Fitting a minibinder around an exposed phenylalanine

A phenylalanine on a beta strand, with a tryptophan and two methionines nearby, marks this site on a glyoxalase family protein from Myxococcota. A 91-residue minibinder was modelled against it. Every structure and every effect on binding described here was computed, not measured.

Target: MSKSKSVITWFEIPCADLDRAARFYEAMTGTKLRRMEFVGVPHAMLASSEDVDVGGALVADPNNAPSGKGTVVYLDARGELDAWLERAQRAGGTIALPKTSIGEIGEIAFVIDTEGNRVGLHTR

Starting binder: SDEDEEEDKLWNKYFSILDEVAKEVLAEVKNSDRPYSPEEIAEMLKRKIKEKFGEEGLKEFKSSPNYRFLRKFFLSRFKRALEHLEREKKQ

Folding the sequences together gives this model.
Amino acid sequence: MSKSKSVITWFEIPCADLDRAARFYEAMTGTKLRRMEFVGVPHAMLASSEDVDVGGALVADPNNAPSGKGTVVYLDARGELDAWLERAQRAGGTIALPKTSIGEIGEIAFVIDTEGNRVGLHTR
Amino acid sequence: SDEDEEEDKLWNKYFSILDEVAKEVLAEVKNSDRPYSPEEIAEMLKRKIKEKFGEEGLKEFKSSPNYRFLRKFFLSRFKRALEHLEREKKQ
Repeated sequence: MSKSKSVITWFEIPCADLDRAARFYEAMTGTKLRRMEFVGVPHAMLASSEDVDVGGALVADPNNAPSGKGTVVYLDARGELDAWLERAQRAGGTIALPKTSIGEIGEIAFVIDTEGNRVGLHTR
Repeated sequence: SDEDEEEDKLWNKYFSILDEVAKEVLAEVKNSDRPYSPEEIAEMLKRKIKEKFGEEGLKEFKSSPNYRFLRKFFLSRFKRALEHLEREKKQ
């Protein structure tokens, strides 16, 4: 009775300024991020739907700083990659890899968010 | 909409309870003269969750559309907070 085939259960995107990061992702995705503090650490949730097997958050944790290197998380642009890229640029982000076709699997792009993280975007 | 506002209130309610559980268990671990095993900590969490939610509240939470998300969030963030606390105690 497996409910998920994902190899990850949670992801976090570090930030130095939670409000600045939340503004960027809200603008890029066109959604509102739920803000909260867990055990004294500010969070903004990137996924809150029960249909999502893997959730994640922006996290302002002093023990985990933003970086343009390391692991890349790909966010699902849900068929709106062009719109996400346009809004990301307007919100202060940088396009590190323009929209690129990967065949029948869809299209990808990379952005640098306002915290300096390199984040992947994917849509089918 | 009124439906979205009601879901937000329930989300915040469940989140607040989980946050309180995490803080109380972490405080007990921090103030203890002995280490707790992973099994003991799991039992502490289970007991506190049942206590704070109550039997009916826990049934409500588990059948809520927010359950899977909040459970994954809680487990992930609690484990990291506990790991950080245990490193500090070993100094």

The binder began with its first and fourth helices on either side of that phenylalanine, the target's F38. Helix 1 followed the target from R34 to V39, while helix 4 covered the target's W10, H43 and M45 and paired two arginines with its E12. Each design was compared with the baseline, the best sequence up to that point. All replacements were in the binder.

The first design, L26F, F74Y and R77Y, was predicted to diminish binding sharply. L26 had rested on the target's V39 and F74 on its F38, while R77 had formed a salt bridge with its E12. Tyrosine cannot supply that charge, but with no reliable pose the cause stayed uncertain.

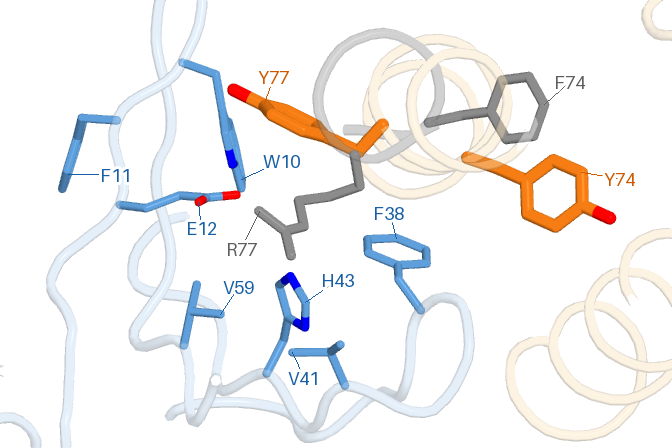
R77Y and F74Y near the target's E12, F38 and H43, with old side chains gray, new ones orange and target residues blue. Here and below, any dashes link polar atoms that lie close in one sampled model; some don't hold up in repeat predictions, and the text doesn't count them.

A22G, S76K and R80I together were predicted to be severely deleterious. A22 had touched the target's F38, S76 had grazed its W10, and R80 had paired with its E12. Again no dependable pose emerged; a lost charge pair and a helix loosened by glycine were both possible causes.

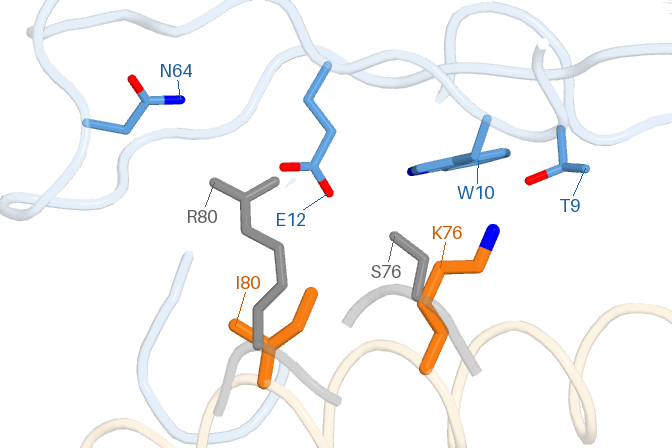
S76K and R80I with the target's T9, W10, E12 and N64.

N12Y, in helix 1, was predicted to boost binding and became the baseline. Asparagine had hardly reached the target's R34, whereas tyrosine lay against R34 and M36 and hydrogen-bonded to the backbone of R35. A long ring with a polar tip seemed well suited to this strand.

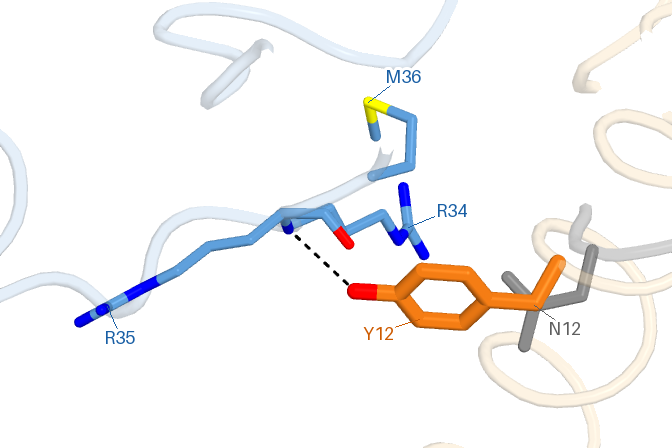
N12Y with the target's R34, R35 and M36.

R68K, in helix 4, was predicted to be neutral and was not kept. Arginine had leaned on the target's E50 and made a backbone hydrogen bond with it, while lysine found no lasting partner. Those contacts apparently counted for little.

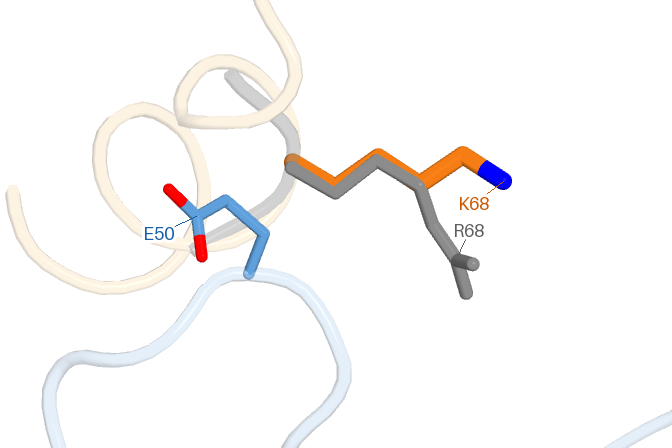
R68K with the target's E50.

With N66H, R68K and E83G combined, predicted binding was stronger, and all three entered the baseline. Position 66 went from brushing the target's S48–E50 loop to brushing its R34, K68 lay against its E50, and position 83 stayed clear of the interface. These contacts did not explain the gain, though R68K alone had not produced it.

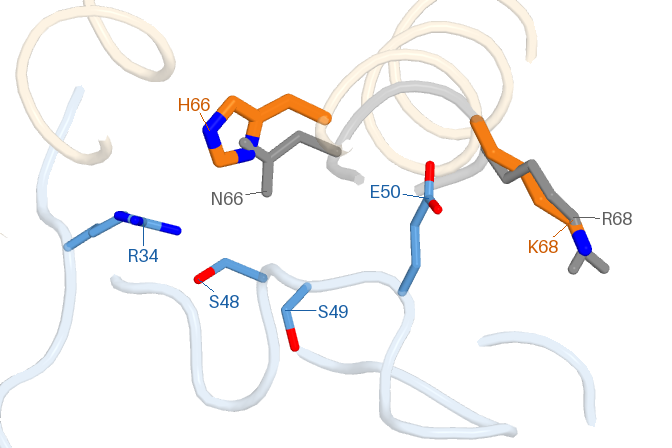
R68K and N66H with the target's R34, S48, S49 and E50.

P65I and F69L were predicted to be beneficial, and both were carried forward. In the loop before helix 4, isoleucine settled on the target's E50, which proline had only skimmed. Leucine kept phenylalanine's contacts with the target's W10, M45, A47 and S49, trading S48 for V52. The binder's H66 and K68 gained hydrogen bonds to the target's S49 and V52 backbone, respectively, suggesting a closer fit along this loop.

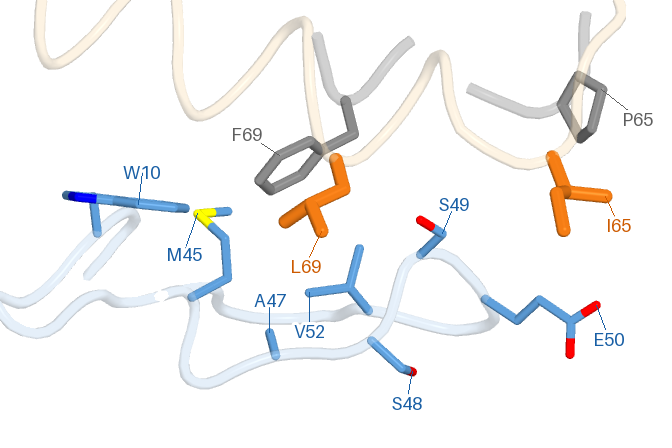
F69L and P65I with the target's W10, M45, A47 to E50 and V52.

Predicted binding was much weaker with L69V and F78Y. The shorter valine reached only the target's A47, and the binder's H66 lost its hydrogen bond. Position 78 barely met the target's F38 with either ring, making lost reach at 69 the more visible explanation.

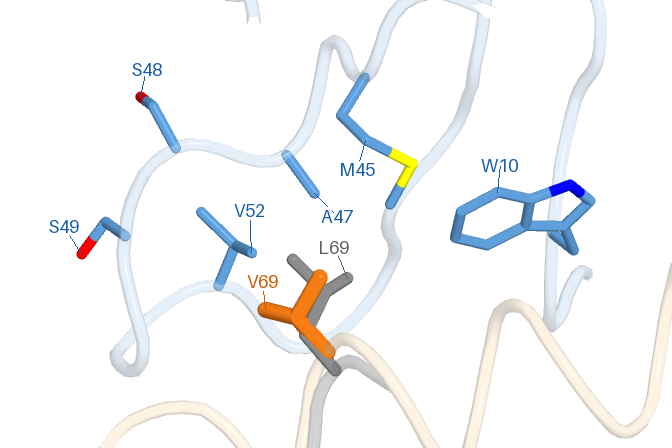
L69V with the target's W10, M45, A47, S49 and V52.

F15L alone was predicted to be highly damaging. From helix 1, phenylalanine had spanned the target's M36, E37 and F38; leucine touched only M36. The binder's Y12, K23 and H66 also lost contacts, so the broad ring probably helped seat the whole interface.

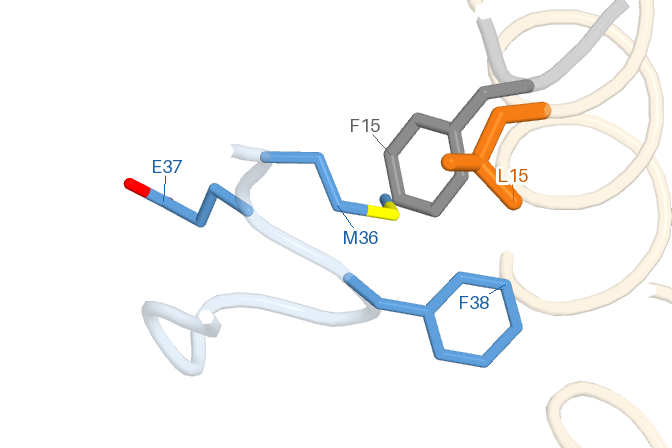
F15L with the target's M36, E37 and F38.

The combination of D8Q, L26Y and I65N was predicted to diminish binding greatly. Uncharged glutamine gave up the salt bridge to the target's R34, and tyrosine lost leucine's hold on its V39. Asparagine still met the target's E50, but the neighbouring H66 let go of the target's S49. Any of the three could have contributed.

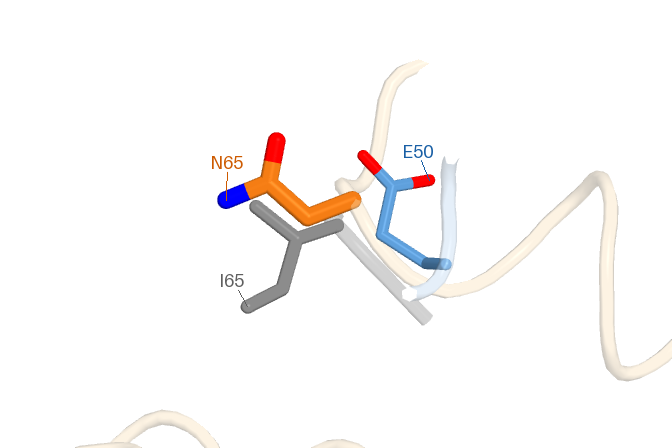
I65N with the target's E50.

H66Q with R80Q was predicted to be deleterious. Glutamine at 66 lost histidine's contact with the target's S49. At 80, salt bridges to the target's E12 and D61 gave way to a hydrogen bond with E12, probably a poorer match for an acidic patch.

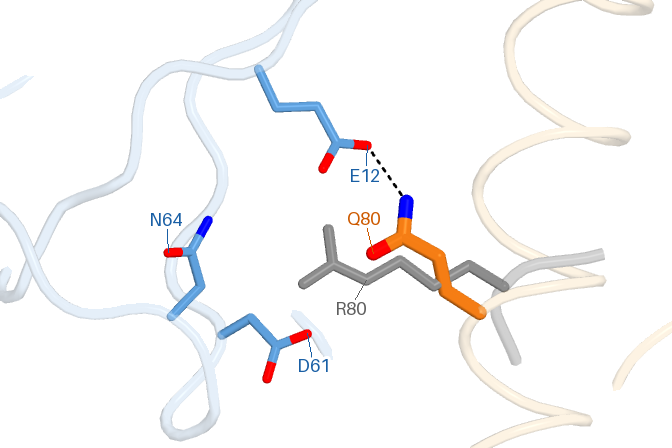
R80Q with the target's E12, D61 and N64.

For I65L and F73L, predicted binding was weaker. Position 65 stayed on the target's E50. F73 had nestled among the target's W10, M36, F38, H43 and M45, but leucine retained only W10 and F38, and helix 1 lost contacts with F38 and V39. The smaller side chain likely underfilled this hollow.

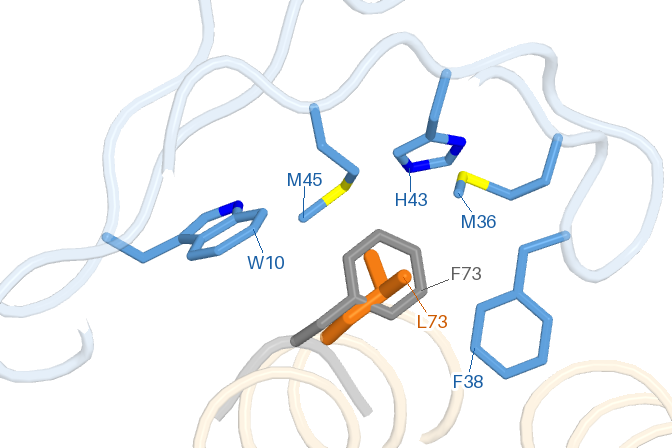
F73L with the target's W10, M36, F38, H43 and M45.

L69E and R80E were predicted to be damaging. The first put a charge against the target's nonpolar W10 and M45, and the binder's H66 and K68 lost their hydrogen bonds. The second swapped salt bridges for likely repulsion from the target's D61. A new hydrogen bond from S76 to the target's E12 apparently did not compensate.

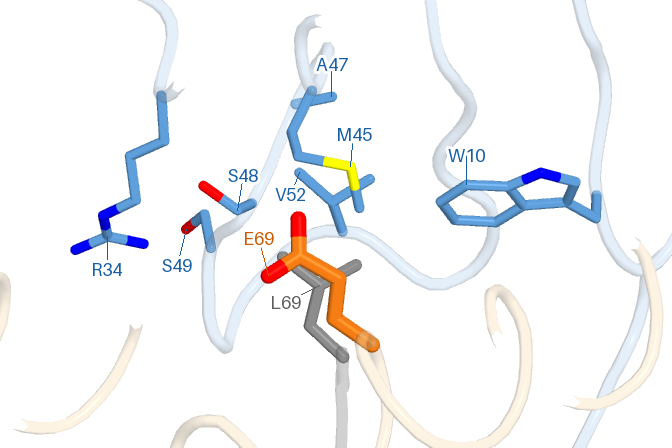
L69E with the target's W10, M45, A47, S48, S49 and V52.

A22L with R77K was predicted to be strongly deleterious. Leucine added the target's V39 to alanine's contact with F38, and lysine preserved the bonds to the target's E12 and H43. However, the binder's L26 left the target's V39, and R80 lost its bridge to D61. Crowding at 22 or shorter reach at 77 may have shifted the helices, though the contacts hardly explained so large a drop.

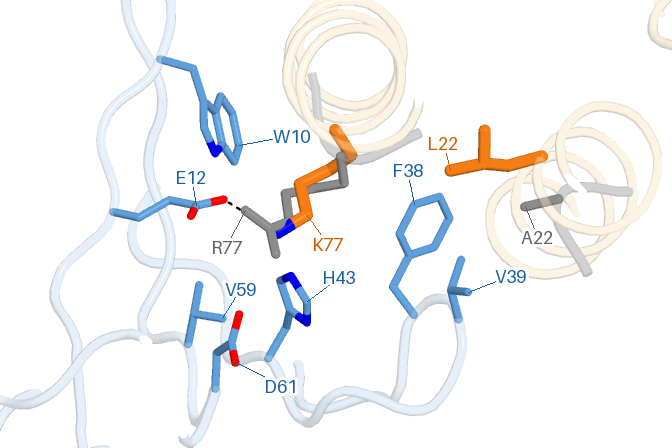
R77K and A22L with the target's E12, F38, V39, H43 and D61.

Predicted binding was far weaker with D8R and K23G, and no convincing pose remained. Arginine brought a like charge to the position that had paired with the target's R34, while glycine removed the side chain that had covered its V39. Either could have unsettled helix 1.

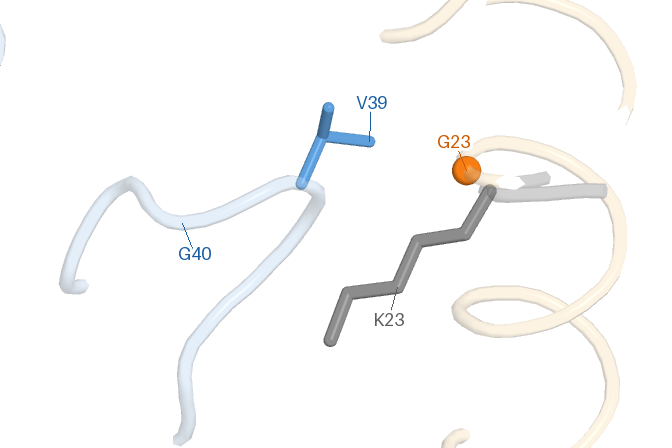
K23G with the target's V39 and G40.

D8L, W11F and L69V were predicted to diminish binding. Leucine at 8 touched the target's R34 but could not form a salt bridge. Phenylalanine kept tryptophan's contacts with the target's R34, M36 and M45. Valine held the target's W10 and M45 but lost A47, S49 and V52, again suggesting it was too short.

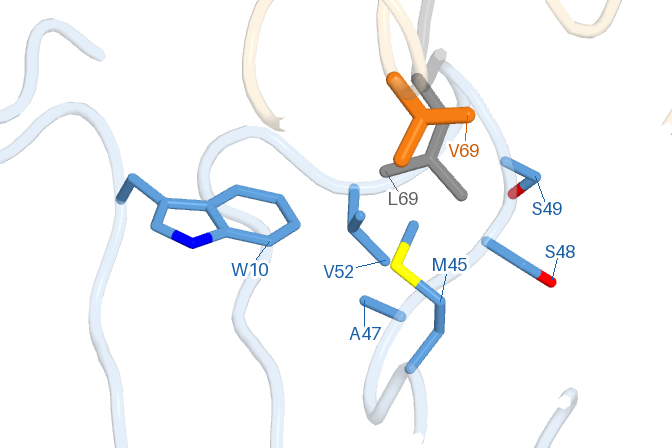
L69V with the target's W10, M45, A47, S49 and V52.

Y12H, K23E and F74Q were predicted to be very damaging. The original residues had lain against the target's R34, V39 and F38, respectively, and each replacement offered less nonpolar surface. Without a trustworthy pose, their effects could not be separated.

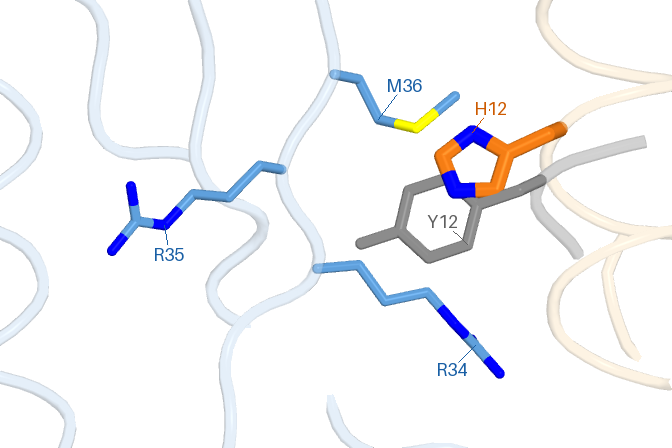
Y12H with the target's R34, R35 and M36.

With K23R and L69S, predicted binding was weaker. Arginine stayed on the target's V39, but the small, polar serine kept none of leucine's contacts. The binder's I65 and H66 also came off the target's loop, pointing to position 69 as the likelier cause.

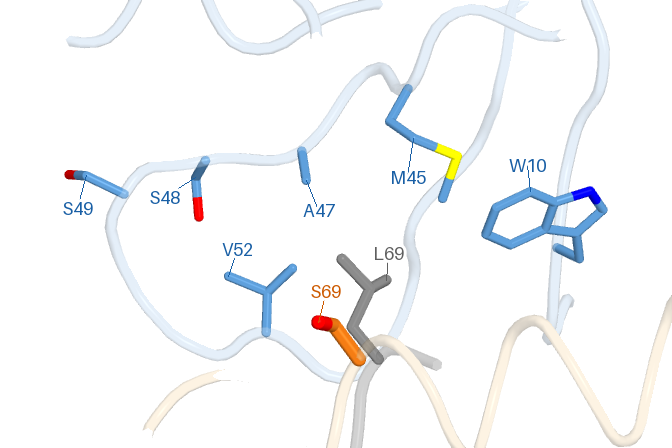
L69S with the target's W10, M45, A47, S49 and V52.

E7R and D8E were predicted to be advantageous and formed the new baseline. Position 7, which had only grazed the target's R34, now made a salt bridge with its E50, while the longer acid at 8 kept the bridge to R34. Helix 1 thus met both target charges with their opposites, a plausible source of the gain.

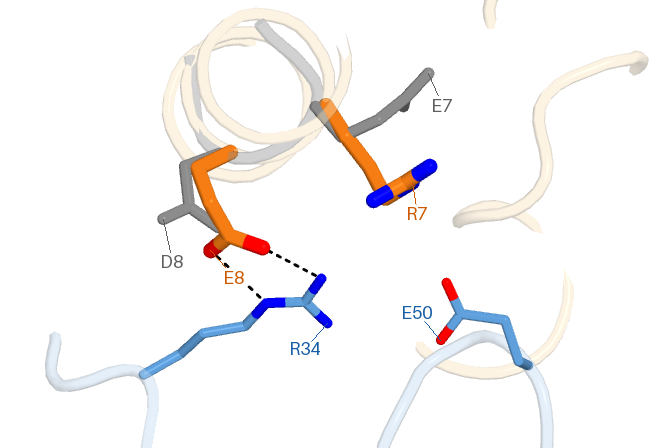
D8E and E7R with the target's R34 and E50.

W11F on its own was predicted to be tolerated, with no real change, and was not adopted. Both rings covered the target's R34, M36 and M45, although the binder's L69 lost touch with M45. This suggested that the earlier loss with D8L, W11F and L69V owed more to the other two replacements.

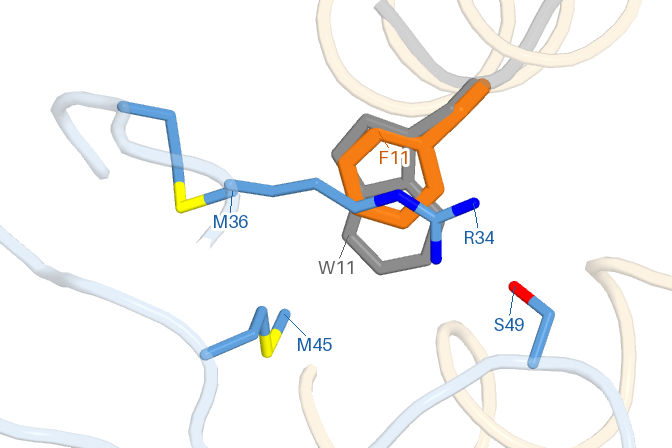
W11F with the target's R34, M36, M45 and S49.

The best design therefore carried E7R, D8E, N12Y, P65I, N66H, R68K, F69L and E83G. It had a confidently modelled interface and far stronger predicted binding than the starting binder.

Final binder: SDEDEEREKLWYKYFSILDEVAKEVLAEVKNSDRPYSPEEIAEMLKRKIKEKFGEEGLKEFKSSIHYKLLRKFFLSRFKRALGHLEREKKQ

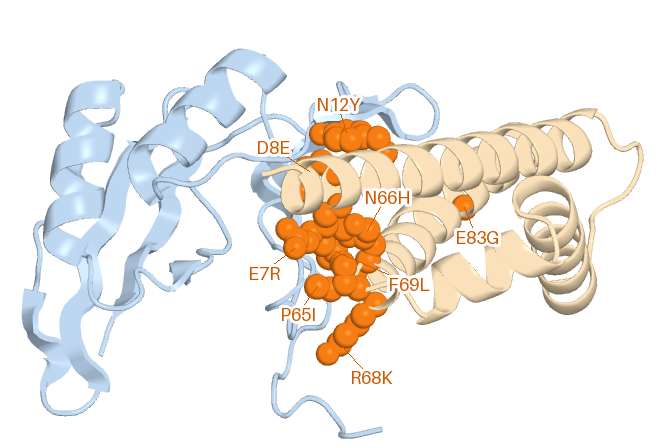
The whole final complex, with the target pale blue, the binder pale orange and side chains that differ from the start as orange spheres.

The predictions favored an aromatic core around the target's M36, F38 and M45, formed by the binder's F15, F73, F74 and either tryptophan or phenylalanine at 11. Single replacements gave the clearest evidence, supporting phenylalanine over leucine at 15 and tyrosine over asparagine at 12. Combined replacements pointed to leucine at 69, large and nonpolar enough to reach from the target's W10 to V52, with I65 and H66 along the adjoining loop. They also favored keeping alanine at 22, with K23 and L26 over the target's V39.

Around that core, the predictions favored complementary charges: an acid at 8 for the target's R34, arginine at 7 for its E50, and arginine at 77 for its E12. R80 also seemed worth keeping, although its salt bridges did not persist in the final model. On this evidence, the things to avoid were smaller side chains at 15 and 73, short or polar ones at 69, glycine in the contacting stretch of helix 1, and like charges facing the target's R34 or D61.